Interviewer: The target is an SDR family NAD(P)-dependent oxidoreductase from Lactiplantibacillus plantarum.

Target sequence: MQSKLAVIIGGTSGVGKHTAIDLANQNYHVIIVGSRADKGRQAQADISQATGNQAVQLALADLSTKTDVQQFAHQLAAMTYSTQ

Starting nanobody, numbered sequentially: QVQLVESGGGPVEAGGSLRLSCAASGRTDSILAMAWFRQAPGKEREFLSVLSWSDGSTSIADSVKGRFTMSRDPAKITVYLQMNGLKPEDTAVYYCAAMTIRISGRTGHPFILTDWGQGTQVTVSS

Here is the predicted structure of the unmutated complex.
């Protein structure tokens, strides 16, 4: 159980998306975080296709609410194991 | 990179107690949170508890609430799992995880990396 997990806030576009591609090429399990489902699903598909990595997941965060990084990390720990 | 070493597992009789430890070393100044998981034979890995590094606050899974508590020693960069009232169903390999903030060297963009320990076996006999 040595999968590396990387979470990229703002990973659905721009430099965040490039960062997600870099990590997916290094065999990370990648979770990209963005606010828009259409953009996020397109980015998820683009990253999987560009890298061949099937372990790319999308998490949608509501930018209108204050986000506590520690609360998000807590949620991601639970998410990682709920998908297996 | 953060290296995690779990310890304190072993055999214990039902109703007994154990305290697991997880010591972090390496680039520990960027830790956001540390967590405990377990994996029983033939089962999926199960989330148990998470501790926020900034204030030491914890959250614990309903399945072990009232029996397990998580704590830390920030000077040693170590977290603990106190397990009381142990049952045979608690038999599993117990894993520690750490979530750290990292900066991509290529893009300068931040990301959160999760590192895992190798696990410690807990075996509860009836």
């Amino acid at each position: 159980m040595q999968s590396k997990l990387a979470v990229i806030i703002g990973g659905t576009s721009g430099v965040g998306k490039h960062t997600a591609i870099d990590l997916a090429n290094q065999n990370y399990h990648v979770i990209i975080v963005g606010s828009r489902a259409d953009k996020g699903r397109q980015a998820q598909a683009d990253i999987s296709q560009a890298t061949g990595n099937q372990a790319v997941q999308l998490a949608l965060a509501d930018l209108s609410t204050k986000t506590d990084v520690q609360q998000f990390a807590h949620q991601l720990a639970a998410m990682t194991y709920s998908t297996q | 990179q953060v290296q995690l070493v779990e310890s304190g597992g072993g055999p214990v009789e039902a109703g007994g107690s154990l305290r697991l430890s997880c010591a972090a070393s390496g680039r520990t100044d960027s830790i956001l949170a540390m967590a405990w998981f377990r994996q029983a034979p033939g089962k999926e890995r199960e989330f148990l508890s998470v501790l926020s590094w900034s204030d030491g606050s914890t959250s614990i899974a309903d399945s072990v609430k009232g029996r397990f508590t998580m704590s830390r020693d920030p000077a040693k960069i170590t977290v603990y799992l106190q397990m009381n009232g142990l049952k045979p169903e608690d038999t599993a390999v117990y894993y520690c995880a750490a979530m750290t903030i990292r900066i991509s060297g290529r893009t300068g963009h931040p990301f959160i990396l999760t590192d895992w320990g190798q696990g410690t076996q807990v075996t509860v006999s009836s």

Every structure and outcome here is a computed prediction, and no binding has been measured. What does the binder edit T114V do?

Designer: The modelled interface improves, making this the running best. In CDR3, valine keeps threonine's backbone hydrogen bond and side-chain contact with target L5, and also reaches target L76. Replacing a hydroxyl with a methyl probably suits these greasy leucines.

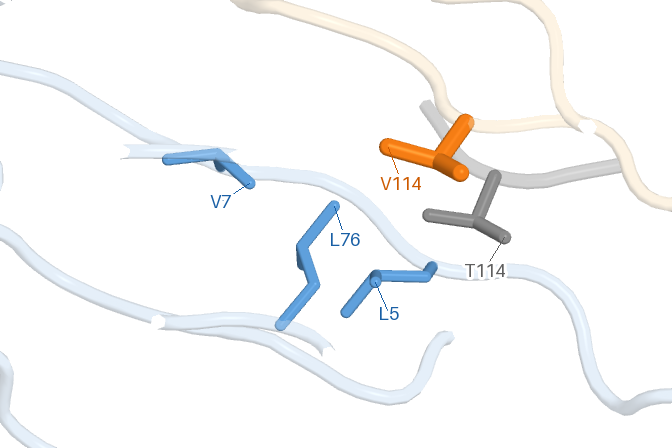
T114V beside target L5, V7 and L76, with old side chains gray, new ones orange and target residues blue. Each close-up shows one of several predicted models, with close polar atoms joined by dashes; a bond that most other predictions lack is treated as absent in the text.

Interviewer: What about A33P+H109Y+I112P?

Designer: It underperforms badly in silico, with no reliable placement on the target. Binder H109 and I112 normally hydrogen-bond to the backbone of target I9 and V7. Proline has no amide hydrogen to donate, so I112P is a plausible culprit, though untested alone.

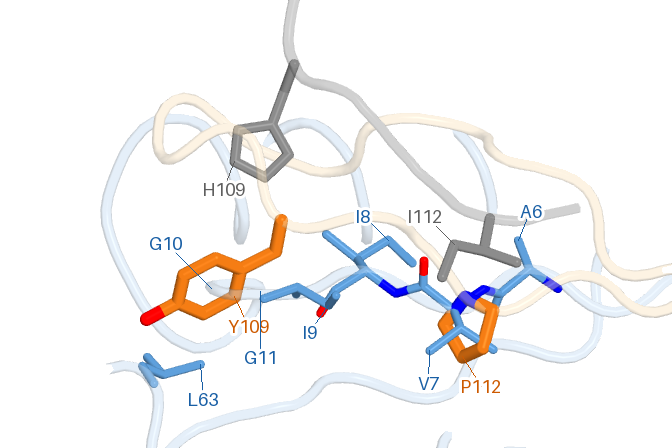
H109Y and I112P laid onto the earlier pose, near target V7, I8 and I9.

Interviewer: And A33V+M99Y+S104H+L113N?

Designer: This outperforms in silico and becomes the running best, in a shifted pose. In CDR1, V33 meets target A73 and H74, where alanine only grazed V69. In CDR3, Y99 trades target F72 and A73 for A77 while keeping L76, H104 settles against T19 and D22, and N113 largely releases Y28. Fuller coverage of the helices may explain the gain, but no single edit can claim it.

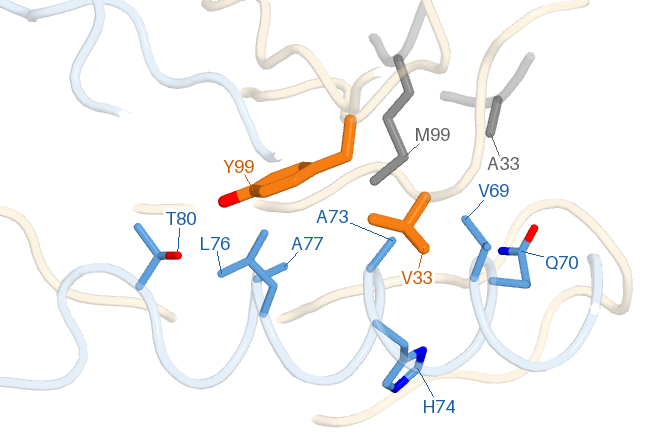
M99Y and A33V near target A73, H74, L76 and A77.

Interviewer: How does V50I+S57Y+P110D+F111T fare?

Designer: The modelled interface deteriorates sharply, leaving no trustworthy pose. Binder F111 had nestled against target A6, I8 and L23, a nonpolar patch that threonine probably fills poorly. The bulkier I50 might also disturb the fit at target H74 and A77.

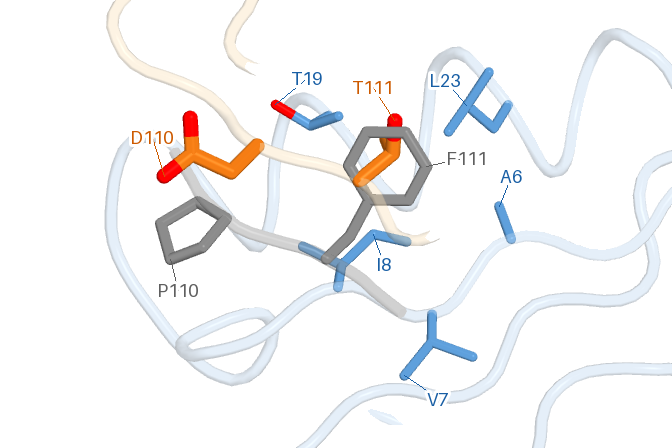
F111T and P110D near target A6, I8 and L23.

Interviewer: What happens with S59R+R106V+T107E+N113L?

Designer: It underperforms by a wide margin in silico. The binder gives up hydrogen bonds from S59 to target H74 and from T107 to target T19, plus R106's salt bridge to target D22. L113 regains target Y28, apparently too little compensation.

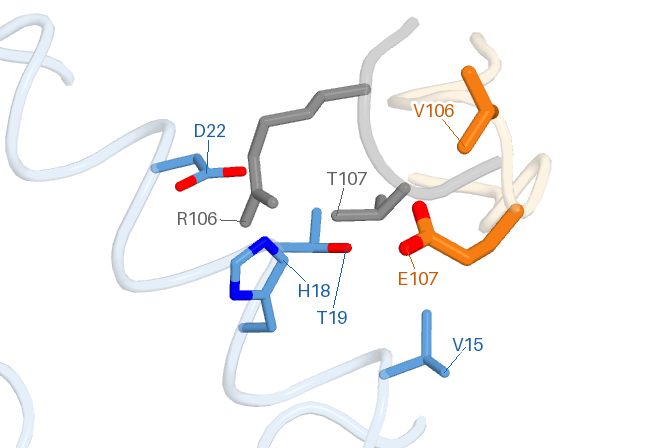
T107E and R106V near target V15, T19 and D22.

Interviewer: And T107Q+H109Y+N113Q?

Designer: The modelled interface deteriorates. Y109 preserves histidine's contacts and adds target I8, while Q113 hydrogen-bonds to target Y28. However, Q107 loses the bond to target T19, and binder R106's salt bridge disappears. Those losses may outweigh the additions.

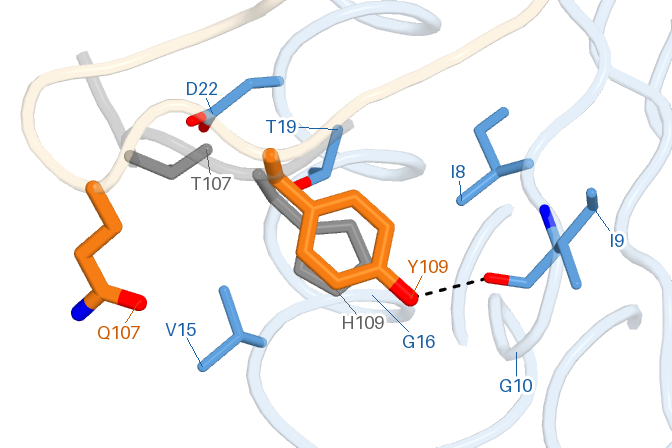
H109Y and T107Q near target I8, I9, V15 and T19.

Interviewer: What comes of L32Y+F111V+I112Y?

Designer: A large deterioration in the modelled interface, and the pose moves. Y32 abandons target Q70 and A73 for F72, while the smaller V111 no longer reaches target I8. Y112 keeps its backbone bond to target V7 and adds I9 and F72, so extra contacts there do not rescue this combination.

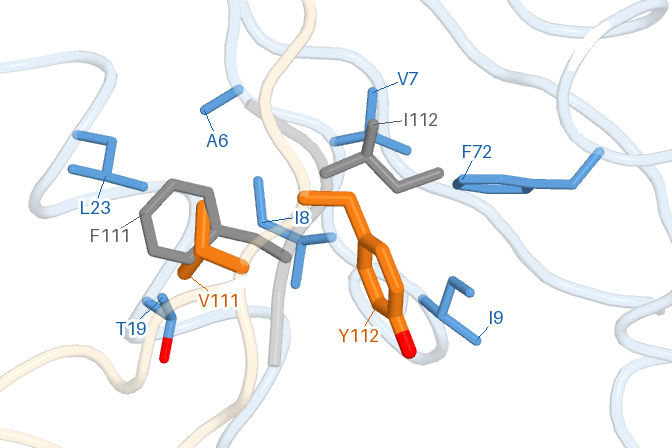
I112Y and F111V near target V7, I8, I9 and F72.

Interviewer: How about L32A+V50Q+R106N?

Designer: In silico, it underperforms heavily. Q50 in CDR2 hydrogen-bonds to the target backbone at H74 and A78, but binder S59 loses H74. A32 merely skims target Q70 and A73, and neutral N106 cannot form the salt bridge to target D22. Several supports weaken together.

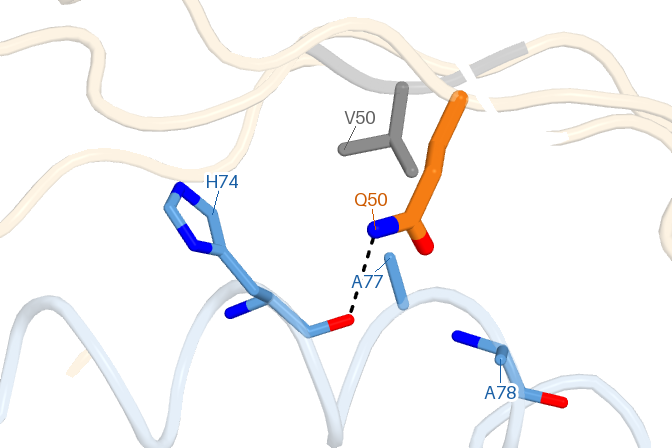
V50Q near target H74, A77 and A78.

Interviewer: What does S52T+S54D+F111Y do?

Designer: The modelled interface improves, and this becomes the running best. In CDR2, T52 retains the hydrogen bond to target H74 and adds contact with Q70. D54 gains a salt bridge to target K66 and a hydrogen bond to Q70. Y111 keeps phenylalanine's partners. The new contacts point toward CDR2, although the edits are not separated.

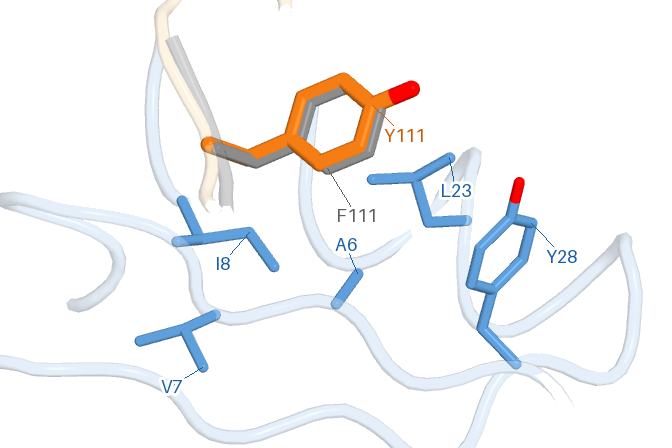
F111Y near target A6, I8 and L23.

Interviewer: And V33Q+Y99V+I112R?

Designer: It underperforms severely in silico, and no dependable pose emerges. Binder V33 lay against target A73 and H74, Y99 against L76 and A77, and I112 against V7 and V69. Adding polarity and charge to these largely nonpolar surroundings, while shrinking Y99, probably spoils the fit.

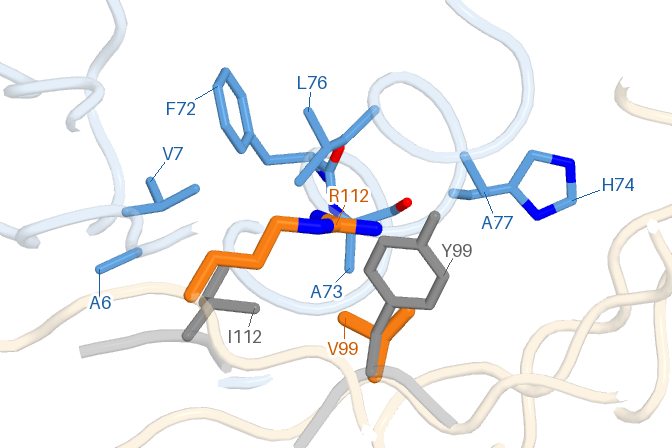
I112R and Y99V laid onto the earlier pose, near target V7, L76 and A77.

Interviewer: What about L32T alone?

Designer: The modelled interface deteriorates greatly. Leucine touched target V69, Q70 and A73, with a backbone hydrogen bond to Q70, whereas threonine holds no lasting contact. Binder D54 also loses its bonds to target K66 and Q70. This isolated edit suggests that leucine helps seat neighbouring CDR2 as well.

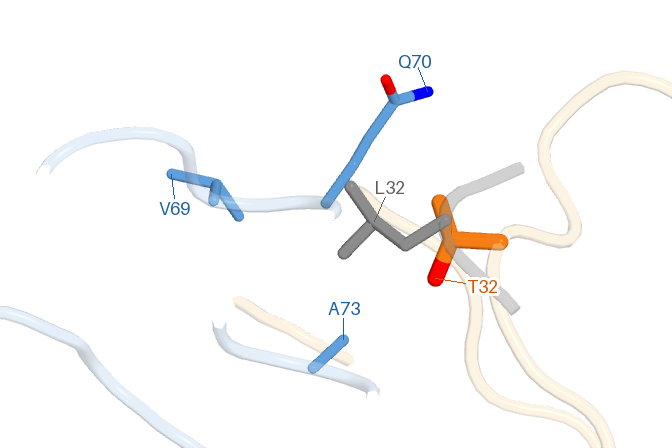
L32T near target V69, Q70 and A73.

Interviewer: How does S59N+Y99F+H104R+I112S turn out?

Designer: It underperforms markedly in silico and docks differently. N59 leaves target H74, F99 moves to target L5 and V7, and R104 and S112 have no stable partners. The backbone bond to V7 vanishes too. Such a rearrangement says little about any one edit.

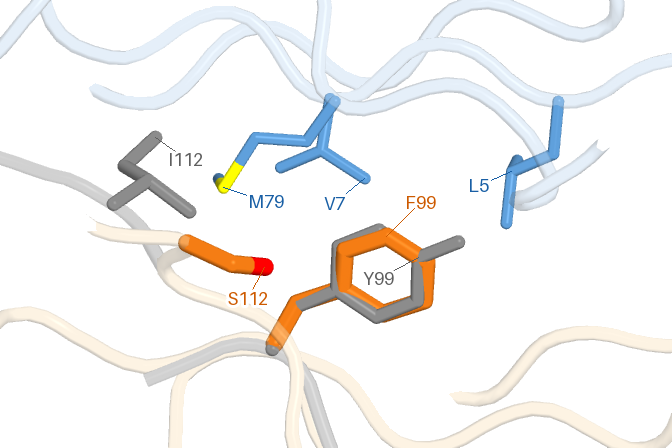
I112S and Y99F near target L5, V7 and M79, with the old binder laid onto the new pose.

Interviewer: And L32Y+Y99Q+Y111V?

Designer: The modelled interface deteriorates substantially as the pose shifts. Y32 retains only target V69, Q99 swaps target A77 for A73, and V111 loses target I8. Alanine, threonine and tyrosine at binder position 32 all weaken contact with Q70, suggesting that leucine's shape matters beyond bulk.

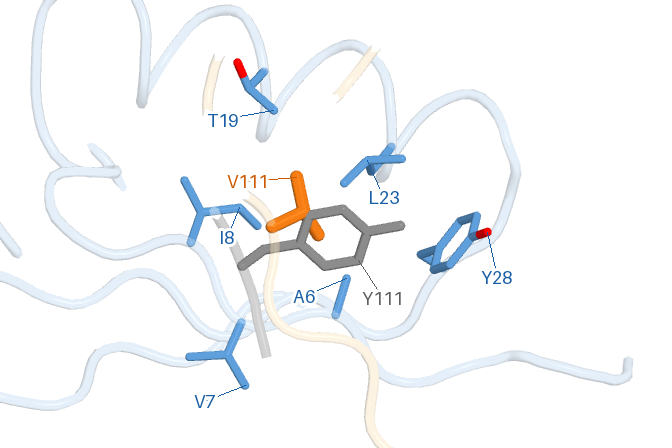
Y111V near target A6, I8 and L23.

Interviewer: What about V33A+Y99M+H104N+N113L?

Designer: This underperforms considerably in silico, with a displaced pose. N104 still hydrogen-bonds to target D22 and L113 recovers target Y28, but A33 disengages and M99 only brushes target F72 and A73. Binder L32 loses Q70 and A73 too, so V33 and Y99 may help position it.

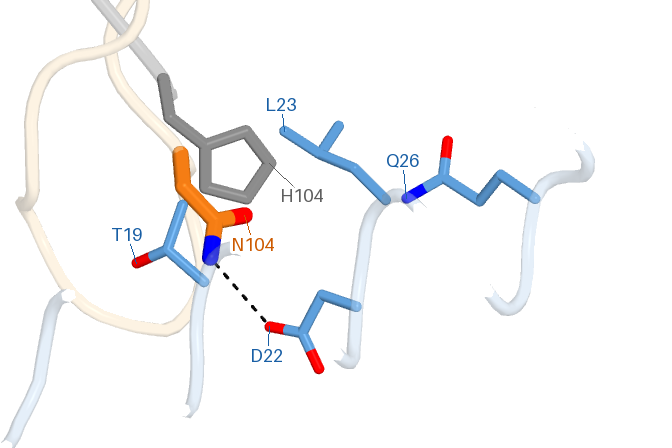
H104N near target T19 and D22.

Interviewer: What does T52S+D54S+Y99L+H104G give?

Designer: The modelled interface deteriorates steeply. Both serines hydrogen-bond to target Q70, but their predecessors' links to target H74 and K66 are gone. L99 exchanges target A77 for A73, and G104 has no side chain to offer target T19 or D22. The cost is probably shared.

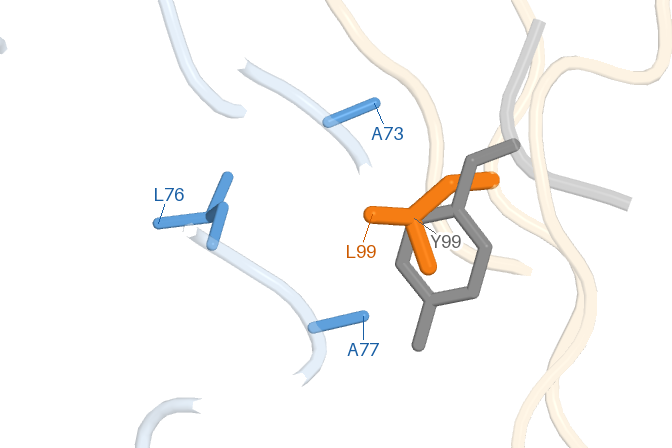
Y99L near target A73, L76 and A77.

Interviewer: And D54S+Y99F+H104D?

Designer: It underperforms strongly in silico. S54 loses target K66 and Q70, and F99 keeps target A77 but not L76. D104 puts a negative charge beside target D22, likely replacing histidine's hydrogen bond with repulsion.

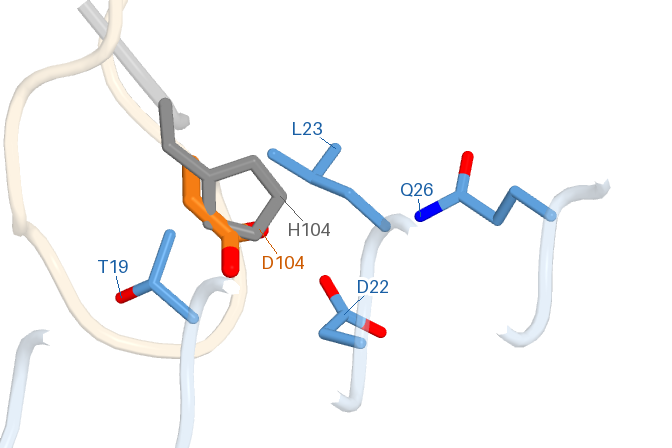
H104D near target T19 and D22.

Interviewer: Which design is best overall?

Designer: The one carrying T114V, A33V+M99Y+S104H+L113N and S52T+S54D+F111Y. It far outperforms the start in silico, and its interface is confidently predicted.

Its sequence: QVQLVESGGGPVEAGGSLRLSCAASGRTDSILVMAWFRQAPGKEREFLSVLTWDDGSTSIADSVKGRFTMSRDPAKITVYLQMNGLKPEDTAVYYCAAYTIRIHGRTGHPYINVDWGQGTQVTVSS

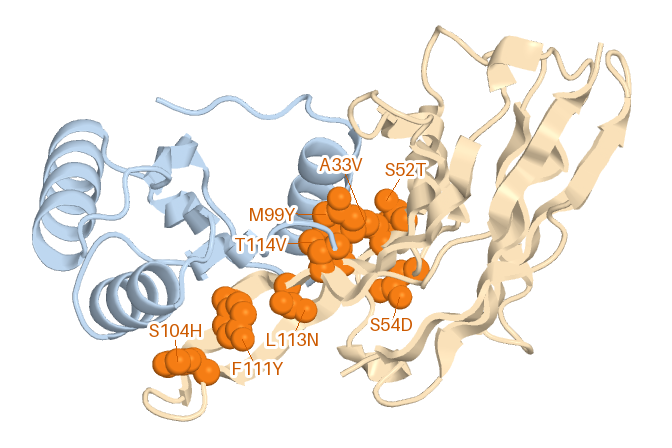
The final complex, with the target pale blue, the binder pale orange and side chains differing from the start as orange spheres.

Interviewer: What does this target want from a binder?

Designer: The predictions favor CDR3 lying along the target's strands, with I112 bonded to V7's backbone, H109 to I9's, an aromatic ring at 111 over A6, I8 and L23, and valine at 114 against L5.

Along the target helix spanning K66 to A78, they favor the binder's nonpolar L32, V33, F47 and V50, aromatic Y99, acidic D54 facing K66, and small hydroxyl-bearing T52 and S59 facing H74. Around target T19 and D22, they favor hydrogen-bonding H104 and T107 with positively charged R106.

They disfavor acid beside target D22, proline or charge at binder position 112, smaller side chains at 111, and replacing L32. Only the effects of T114V and L32T are isolated, so the other preferences are inferred from combined edits.